# Nanobody substitutions against a DUF3052 domain-containing protein

The starting design is a nanobody that sets all three of its binding loops (CDR1, CDR2 and CDR3) against a DUF3052 domain-containing protein from the Terrabacteria group. Every structure and binding outcome here is a computer prediction, with nothing measured at the bench.

Target sequence: MSPERVYDKPVIDKLGVFPGARVAVMGVADPDFRAALEAHTQDITDGAPLPGTDLIFLAADSLAELASLGELERALKPNGAIWVVSRKGKAATIRDVDVIGAAKAAGLVDNKVVAFSPTHTALRLVIPRARRPATARR

Starting nanobody: EVQLVESGGGVVQPGRSLRLSCAASGFDISEYSMHWVRQAPGKGLEWIGNIMYGSTTKYNPSLKSLVTISRDDSTNTLYLQMNSLRAEDTAIYYCARVGDETTDLAYWGKGTLVTVSS

The two are predicted to dock like this:
Amino acid sequence: MSPERVYDKPVIDKLGVFPGARVAVMGVADPDFRAALEAHTQDITDGAPLPGTDLIFLAADSLAELASLGELERALKPNGAIWVVSRKGKAATIRDVDVIGAAKAAGLVDNKVVAFSPTHTALRLVIPRARRPATARR
Amino acid sequence: EVQLVESGGGVVQPGRSLRLSCAASGFDISEYSMHWVRQAPGKGLEWIGNIMYGSTTKYNPSLKSLVTISRDDSTNTLYLQMNSLRAEDTAIYYCARVGDETTDLAYWGKGTLVTVSS
């Protein structure tokens, strides 16, 4: 096998899905993603996240679809993340700067991008360290 | 697993140019905001600039005309081009990556020393 496999990481691993993670899926309908997610965890909610969620996958192709980021953030564990999954290229109807702006307004920051699929990008939003409870910051 | 190794430092005459490299391993450089930071002898850390996913760059305004940050995704390497070097550019130069759970710079190389001297 080729030594270059160190850089050939599956998309599900780049998204930070770990075994047993609590995940909410909101409008993301990609069947390859769904199959990979189900191979890693059974703790999956379709729709509004349960308290203490590790990862939220939110499909958003408009500013209106980003309006819930503040509420979604409140369901996250302090070290959790929201992945905003949006169309890329000529089919895109919002830009990464629009997602970043909506995140900032909700008190979140972006820190990673992943090529989610040939047609979609995923932008990772996290709670800034300064906003986390003191014990979580240690 | 995450490693950053700077190279290309050394002694250079004033007015010359120098390109520093940062070889990254354990992650895909195109997926993160990557930064250059320097520390002159006896001084604090000074942010030079970054390159974001999508290749957008931002620079410290005091250095903007003197530096260029770029990357080569095929070799997983970050670059800092510095022009018209002066004695005050003498410093240890670091590359750094944001953390997995924060926008703070969490991963740092050991640095490469640039000495600008006649």

Residues are numbered sequentially along each chain, without an antibody numbering scheme.

The site centres on a target strand running from Val109 to Val114, with several positively charged side chains on and around it. In CDR1, the binder's Glu31 forms a salt bridge with target Lys14 and pairs backbone to backbone with Val113, while binder Tyr32 lies against target Lys112. In CDR2, Tyr53 hydrogen-bonds to target Asp110 and rests on Lys112, Val113 and Leu123.

In CDR3, Gly99, Asp100 and Thr102 make backbone hydrogen bonds to target Asn111, and Thr103 sits against target Val109. The same loop's Glu101 and Asp104 form salt bridges with target Arg132 and Arg129, respectively.

Each trial makes one substitution in the reference, meaning the best design so far. We begin with the starting nanobody in that role.

Trial 1. Problem: Does p.Ser30Trp cost us anything in binding to the target? Solution: Yes, predicted binding falls. Ser30, in CDR1, only grazes target Val113, yet with tryptophan there the binder cannot be placed with confidence. The large ring may be awkward to accommodate beside the strand, although there is no reliable structure to confirm this. The reference keeps Ser30.

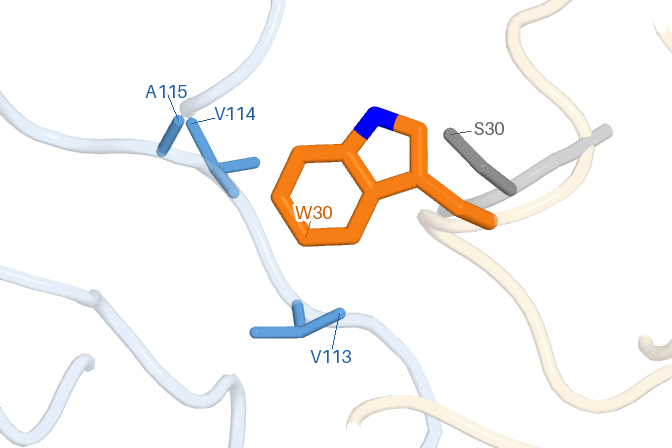
The p.Ser30Trp site, with the old side chain in gray, the new one in orange, and target Val113, Val114 and Ala115 in blue. Here and below, any dashes link polar atoms that lie close in one sampled model; some don't hold up in repeat predictions, and the text doesn't count them.

Trial 2. Problem: Does p.Glu31Asp leave binding unchanged? Solution: No, computed binding goes down. Glu31 lies along target Lys14 and Lys112 and pairs its charge with Lys14, whereas the aspartate variant yields no dependable arrangement. Aspartate keeps the charge but is one carbon shorter, which suggests that reach matters here. Glu31 stays.

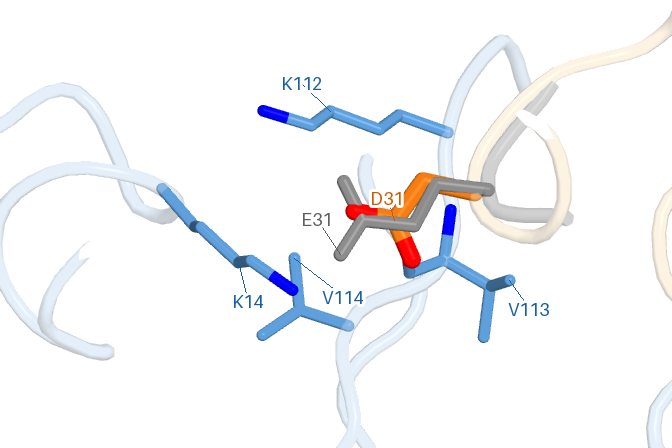
The p.Glu31Asp site with target Lys14, Lys112, Val113 and Val114.

Trial 3. Problem: Is p.Thr102Asn likely to hurt the interaction? Solution: No, the predicted interaction stays about the same. The backbone hydrogen bond from this CDR3 position to target Asn111 gives way to glancing contacts with Asn111, Val126 and Arg129. Exchanging one small, neutral, polar side chain for another seems to matter little, and the reference is unchanged.

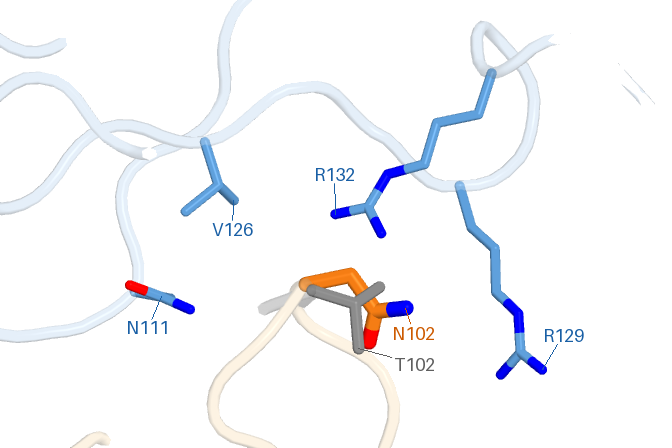
The p.Thr102Asn site with target Asn111, Val126, Arg129 and Arg132.

Trial 4. Problem: Will p.Thr102Asp let the binder engage the target more strongly? Solution: Yes, it is predicted to bind more strongly. Aspartate keeps threonine's backbone hydrogen bond to target Asn111 and adds a salt bridge to Arg129. Since the similarly shaped asparagine brings no gain, the negative charge is the likely cause. Asp102 joins the reference.

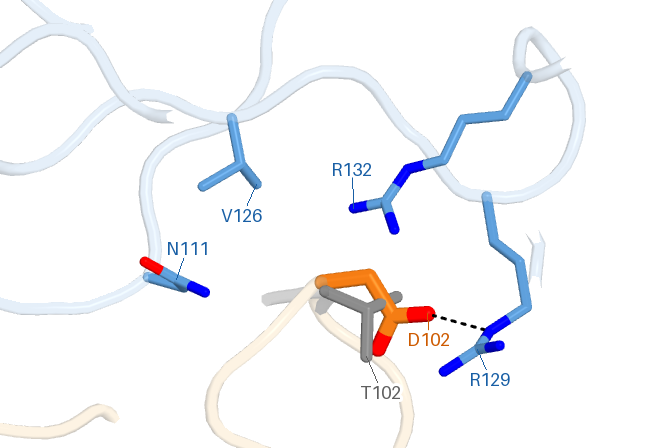
The p.Thr102Asp site with target Asn111, Val126, Arg129 and Arg132.

Trial 5. Problem: Does the p.Tyr32Glu variant hold on to the target more tightly? Solution: Seemingly not; its modelled grip loosens sharply. Tyr32 both leans on target Lys112 and hydrogen-bonds to it, and with glutamate no trustworthy complex emerges. An acid beside a lysine looks attractive, but it probably cannot replace the broad surface that a ring offers to lysine's carbon chain. Tyr32 stays.

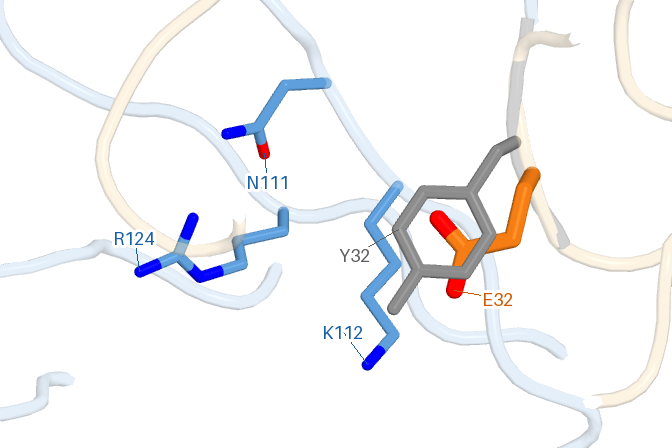
The p.Tyr32Glu site with target Asn111, Lys112 and Arg124.

Trial 6. Problem: Which direction does binding move with p.Ser30Asn? Solution: Upward, in the prediction. Asparagine only brushes target Val113, just as serine does, so its own contacts do not explain the gain. Elsewhere, new salt bridges join binder Asp28 to target Lys14 and binder Asp100 to target Arg124. The effect may be indirect, through a shift in how the loops sit. The reference now carries Asn30 and Asp102.

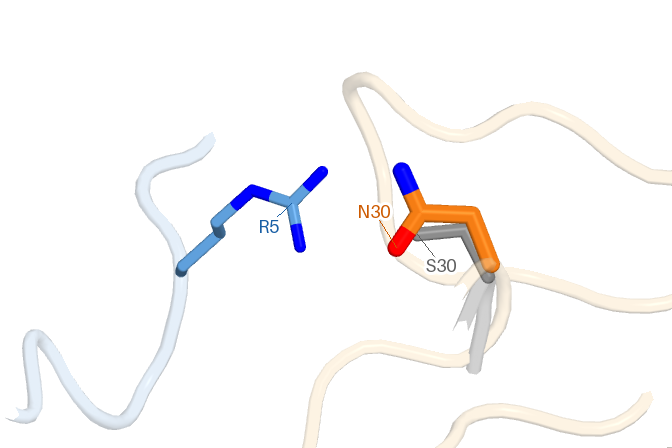
The p.Ser30Asn site with target Arg5.

Trial 7. Problem: Does p.Asp100Val cost us any binding? Solution: Yes, the predicted loss is large. Valine preserves the backbone hydrogen bonds to target Asn111 and Arg124, but its hydrocarbon side chain cannot form aspartate's salt bridge with Arg124. A new contact between binder Glu101 and target Arg129 apparently does not compensate. The reference keeps Asp100.

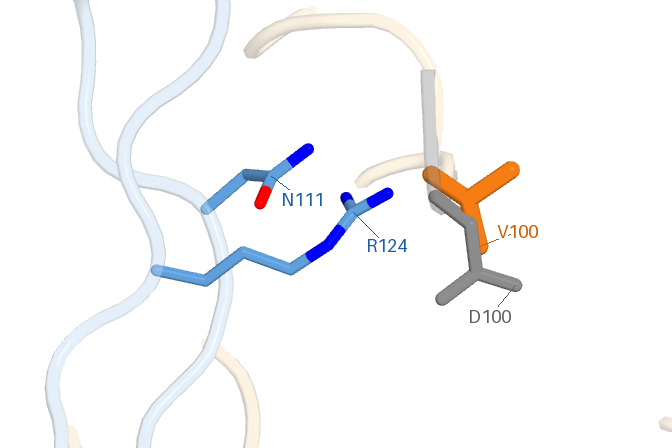
The p.Asp100Val site with target Asn111 and Arg124.

Trial 8. Problem: Does p.Asp102Gln leave binding unchanged? Solution: No, computed binding drops steeply. Glutamine retains the backbone bond to target Asn111, and it lies against Arg129 and hydrogen-bonds to it. The salt bridge is gone, however, and a neutral hydrogen bond appears to be a poor replacement at this arginine. Asp102 stays.

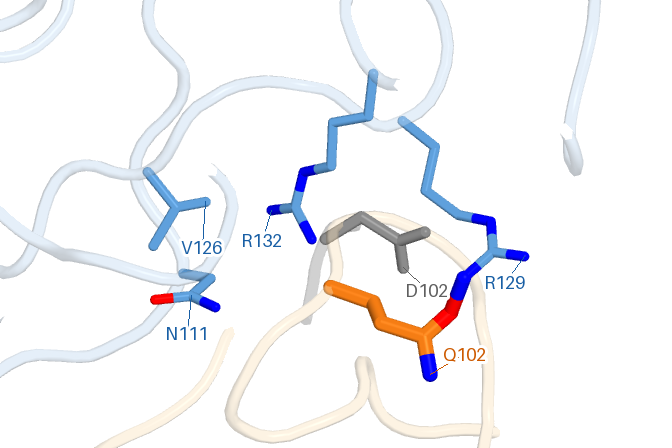
The p.Asp102Gln site with target Asn111, Val126, Arg129 and Arg132.

Trial 9. Problem: Is p.Asp100Gln likely to hurt the interaction? Solution: Yes, it is expected to hurt badly. The backbone bonds to target Asn111 and Arg124 survive, and binder Asp102 settles against target Arg129, but the salt bridge to Arg124 disappears. With polar glutamine and nonpolar valine both faring poorly, the missing charge is the simplest explanation. Asp100 is retained.

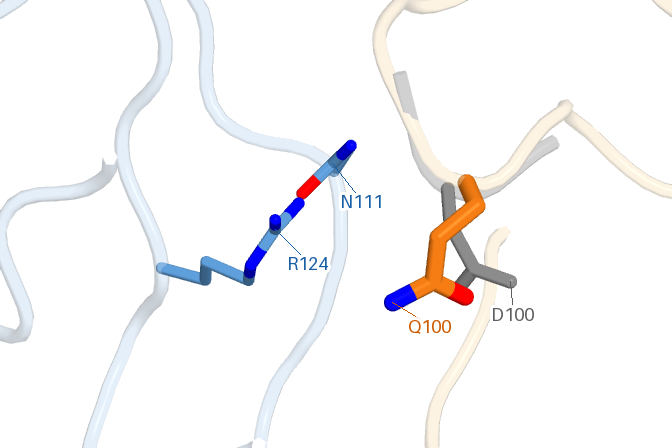
The p.Asp100Gln site with target Asn111 and Arg124.

Trial 10. Problem: Will p.Tyr53Gln let the binder engage the target more strongly? Solution: No, predicted engagement is far weaker. In the reference, Tyr53 covers the target from Asp110 to Val113, along with Leu123, and hydrogen-bonds to Asp110 and the backbone of Lys112. Glutamine keeps only the Val113 contact. Binder Asp100 also loses its salt bridge to target Arg124, though binder Gly99 gains a backbone bond to target Asn111. The ring probably anchors CDR2 across the strand, and Tyr53 stays.

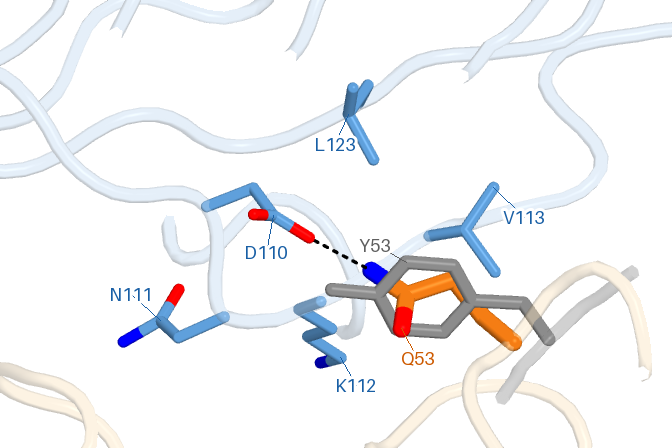
The p.Tyr53Gln site with target Asp110, Asn111, Lys112, Val113 and Leu123.

Trial 11. Problem: Does the p.Glu31Trp variant hold on more tightly? Solution: Seemingly not; its computed grip is much looser. Glu31 supplies a salt bridge to target Lys14, close contact with Lys112 and Val113, and backbone pairing with Val113. With tryptophan, the binder's placement becomes uncertain. Lost charge and added bulk may both contribute. The reference keeps Glu31.

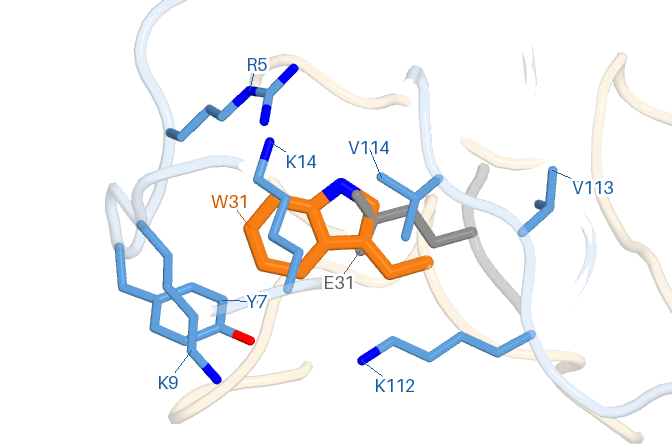
The p.Glu31Trp site with target residues including Lys14, Lys112 and Val113.

Trial 12. Problem: Which direction does binding move with p.Asn30Trp? Solution: Predicted binding moves a long way down. Where asparagine skims target Val113, tryptophan presses against Val113, Val114 and Ala115. Meanwhile, in CDR3, Asp100 loses its salt bridge to target Arg124 and Asp102 loses its backbone bond to target Asn111. The ring may gain its local contacts by nudging the rest of the binder out of position. Asn30 stays.

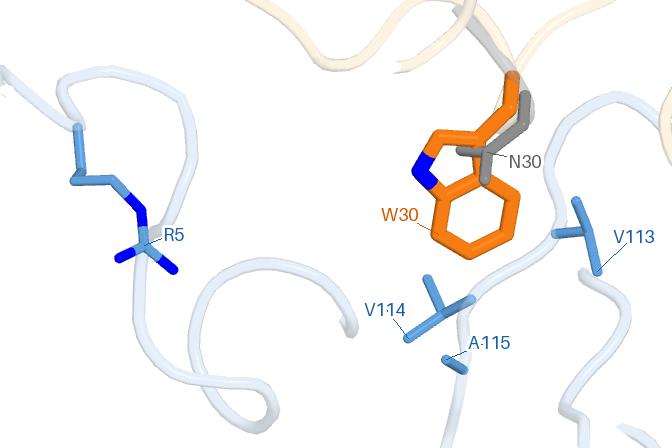
The p.Asn30Trp site with target Arg5, Val113, Val114 and Ala115.

Trial 13. Problem: Does p.Tyr32Asn cost us anything in binding? Solution: Yes, the prediction shows a heavy loss. Without tyrosine's hydrogen bond and snug contact with target Lys112, the binder again has no convincing placement. A neutral amide fails as the acid does, suggesting that this position depends on tyrosine's size and reach. The reference is unchanged.

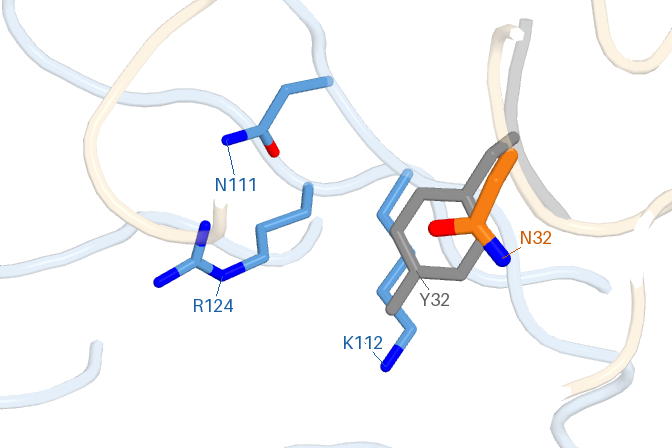
The p.Tyr32Asn site with target Asn111, Lys112 and Arg124.

Trial 14. Problem: Does p.Asp102Thr leave binding unchanged? Solution: No, modelled binding goes down sharply. Restoring the starting threonine, now with Asn30 present, keeps the backbone bond to target Asn111 and leaves the side chain resting against Arg129 without a salt bridge. As with glutamine, touching the arginine seems insufficient without an opposite charge. Asp102 is retained.

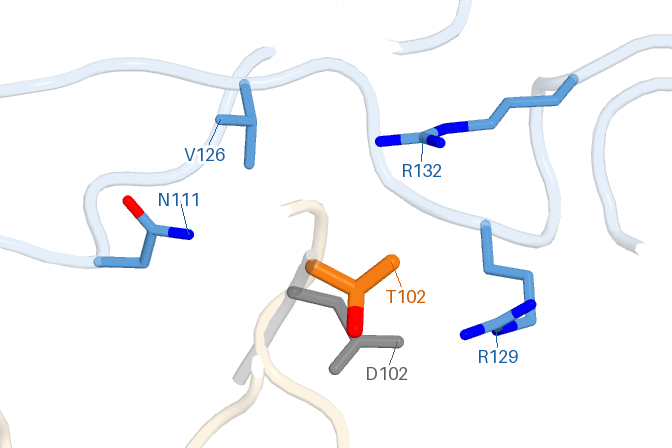
The p.Asp102Thr site with target Asn111, Val126, Arg129 and Arg132.

Trial 15. Problem: Is p.Gly26Glu likely to hurt the interaction? Solution: No, it is predicted to help. Gly26, at the start of CDR1, makes only marginal contact with target Val6, and glutamate makes similarly faint contact with target Tyr7. These contacts do not explain the improvement. Extra negative charge might suit this positive surface, but no new salt bridge appears. Glu26 joins the reference.

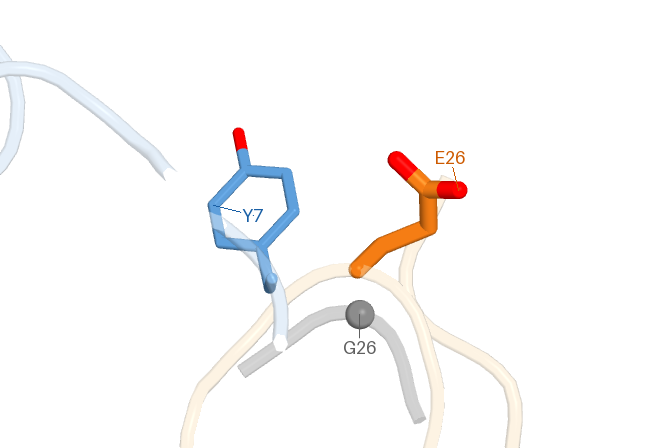
The p.Gly26Glu site with target Tyr7.

The best design overall is p.Gly26Glu/p.Ser30Asn/p.Thr102Asp. It is predicted to bind far better than the starting nanobody, and its interface is modelled with confidence.

Final nanobody: EVQLVESGGGVVQPGRSLRLSCAASEFDINEYSMHWVRQAPGKGLEWIGNIMYGSTTKYNPSLKSLVTISRDDSTNTLYLQMNSLRAEDTAIYYCARVGDEDTDLAYWGKGTLVTVSS

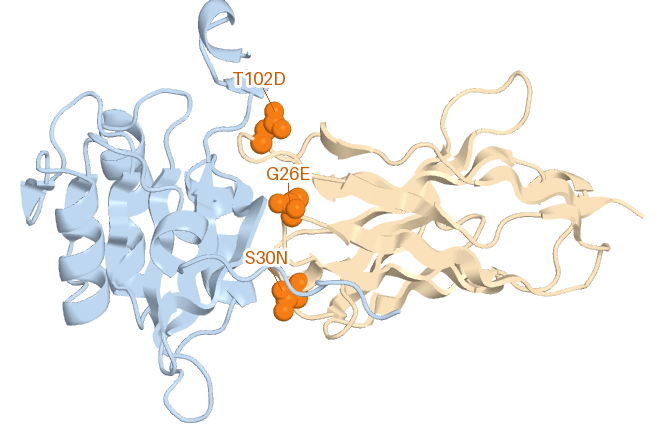
The whole final complex, with the target in pale blue, the binder in pale orange, and the side chains from p.Gly26Glu/p.Ser30Asn/p.Thr102Asp as orange spheres.

Against this target, the predictions favor acidic side chains placed where they can pair with its lysines and arginines. In CDR3, that means Asp100 facing target Arg124 and Asp102 facing target Arg129. In CDR1, it means Glu31 reaching target Lys14 while its backbone pairs with the strand. Binder Asp28, Glu101 and Asp104 form further salt bridges, though no trial tests them individually.

The predictions also favor tyrosines at binder positions 32 and 53, where they combine broad contact with hydrogen bonding around target Lys112. At the edge of the interface, asparagine is preferred at position 30 and glutamate at position 26, for reasons their direct contacts leave open.

The changes to avoid are neutral side chains at binder positions 100 and 102, a shorter acid or a bulky ring at 31, smaller polar or acidic replacements for the tyrosines, and tryptophan at 30, where added local contact comes with weaker predicted binding overall.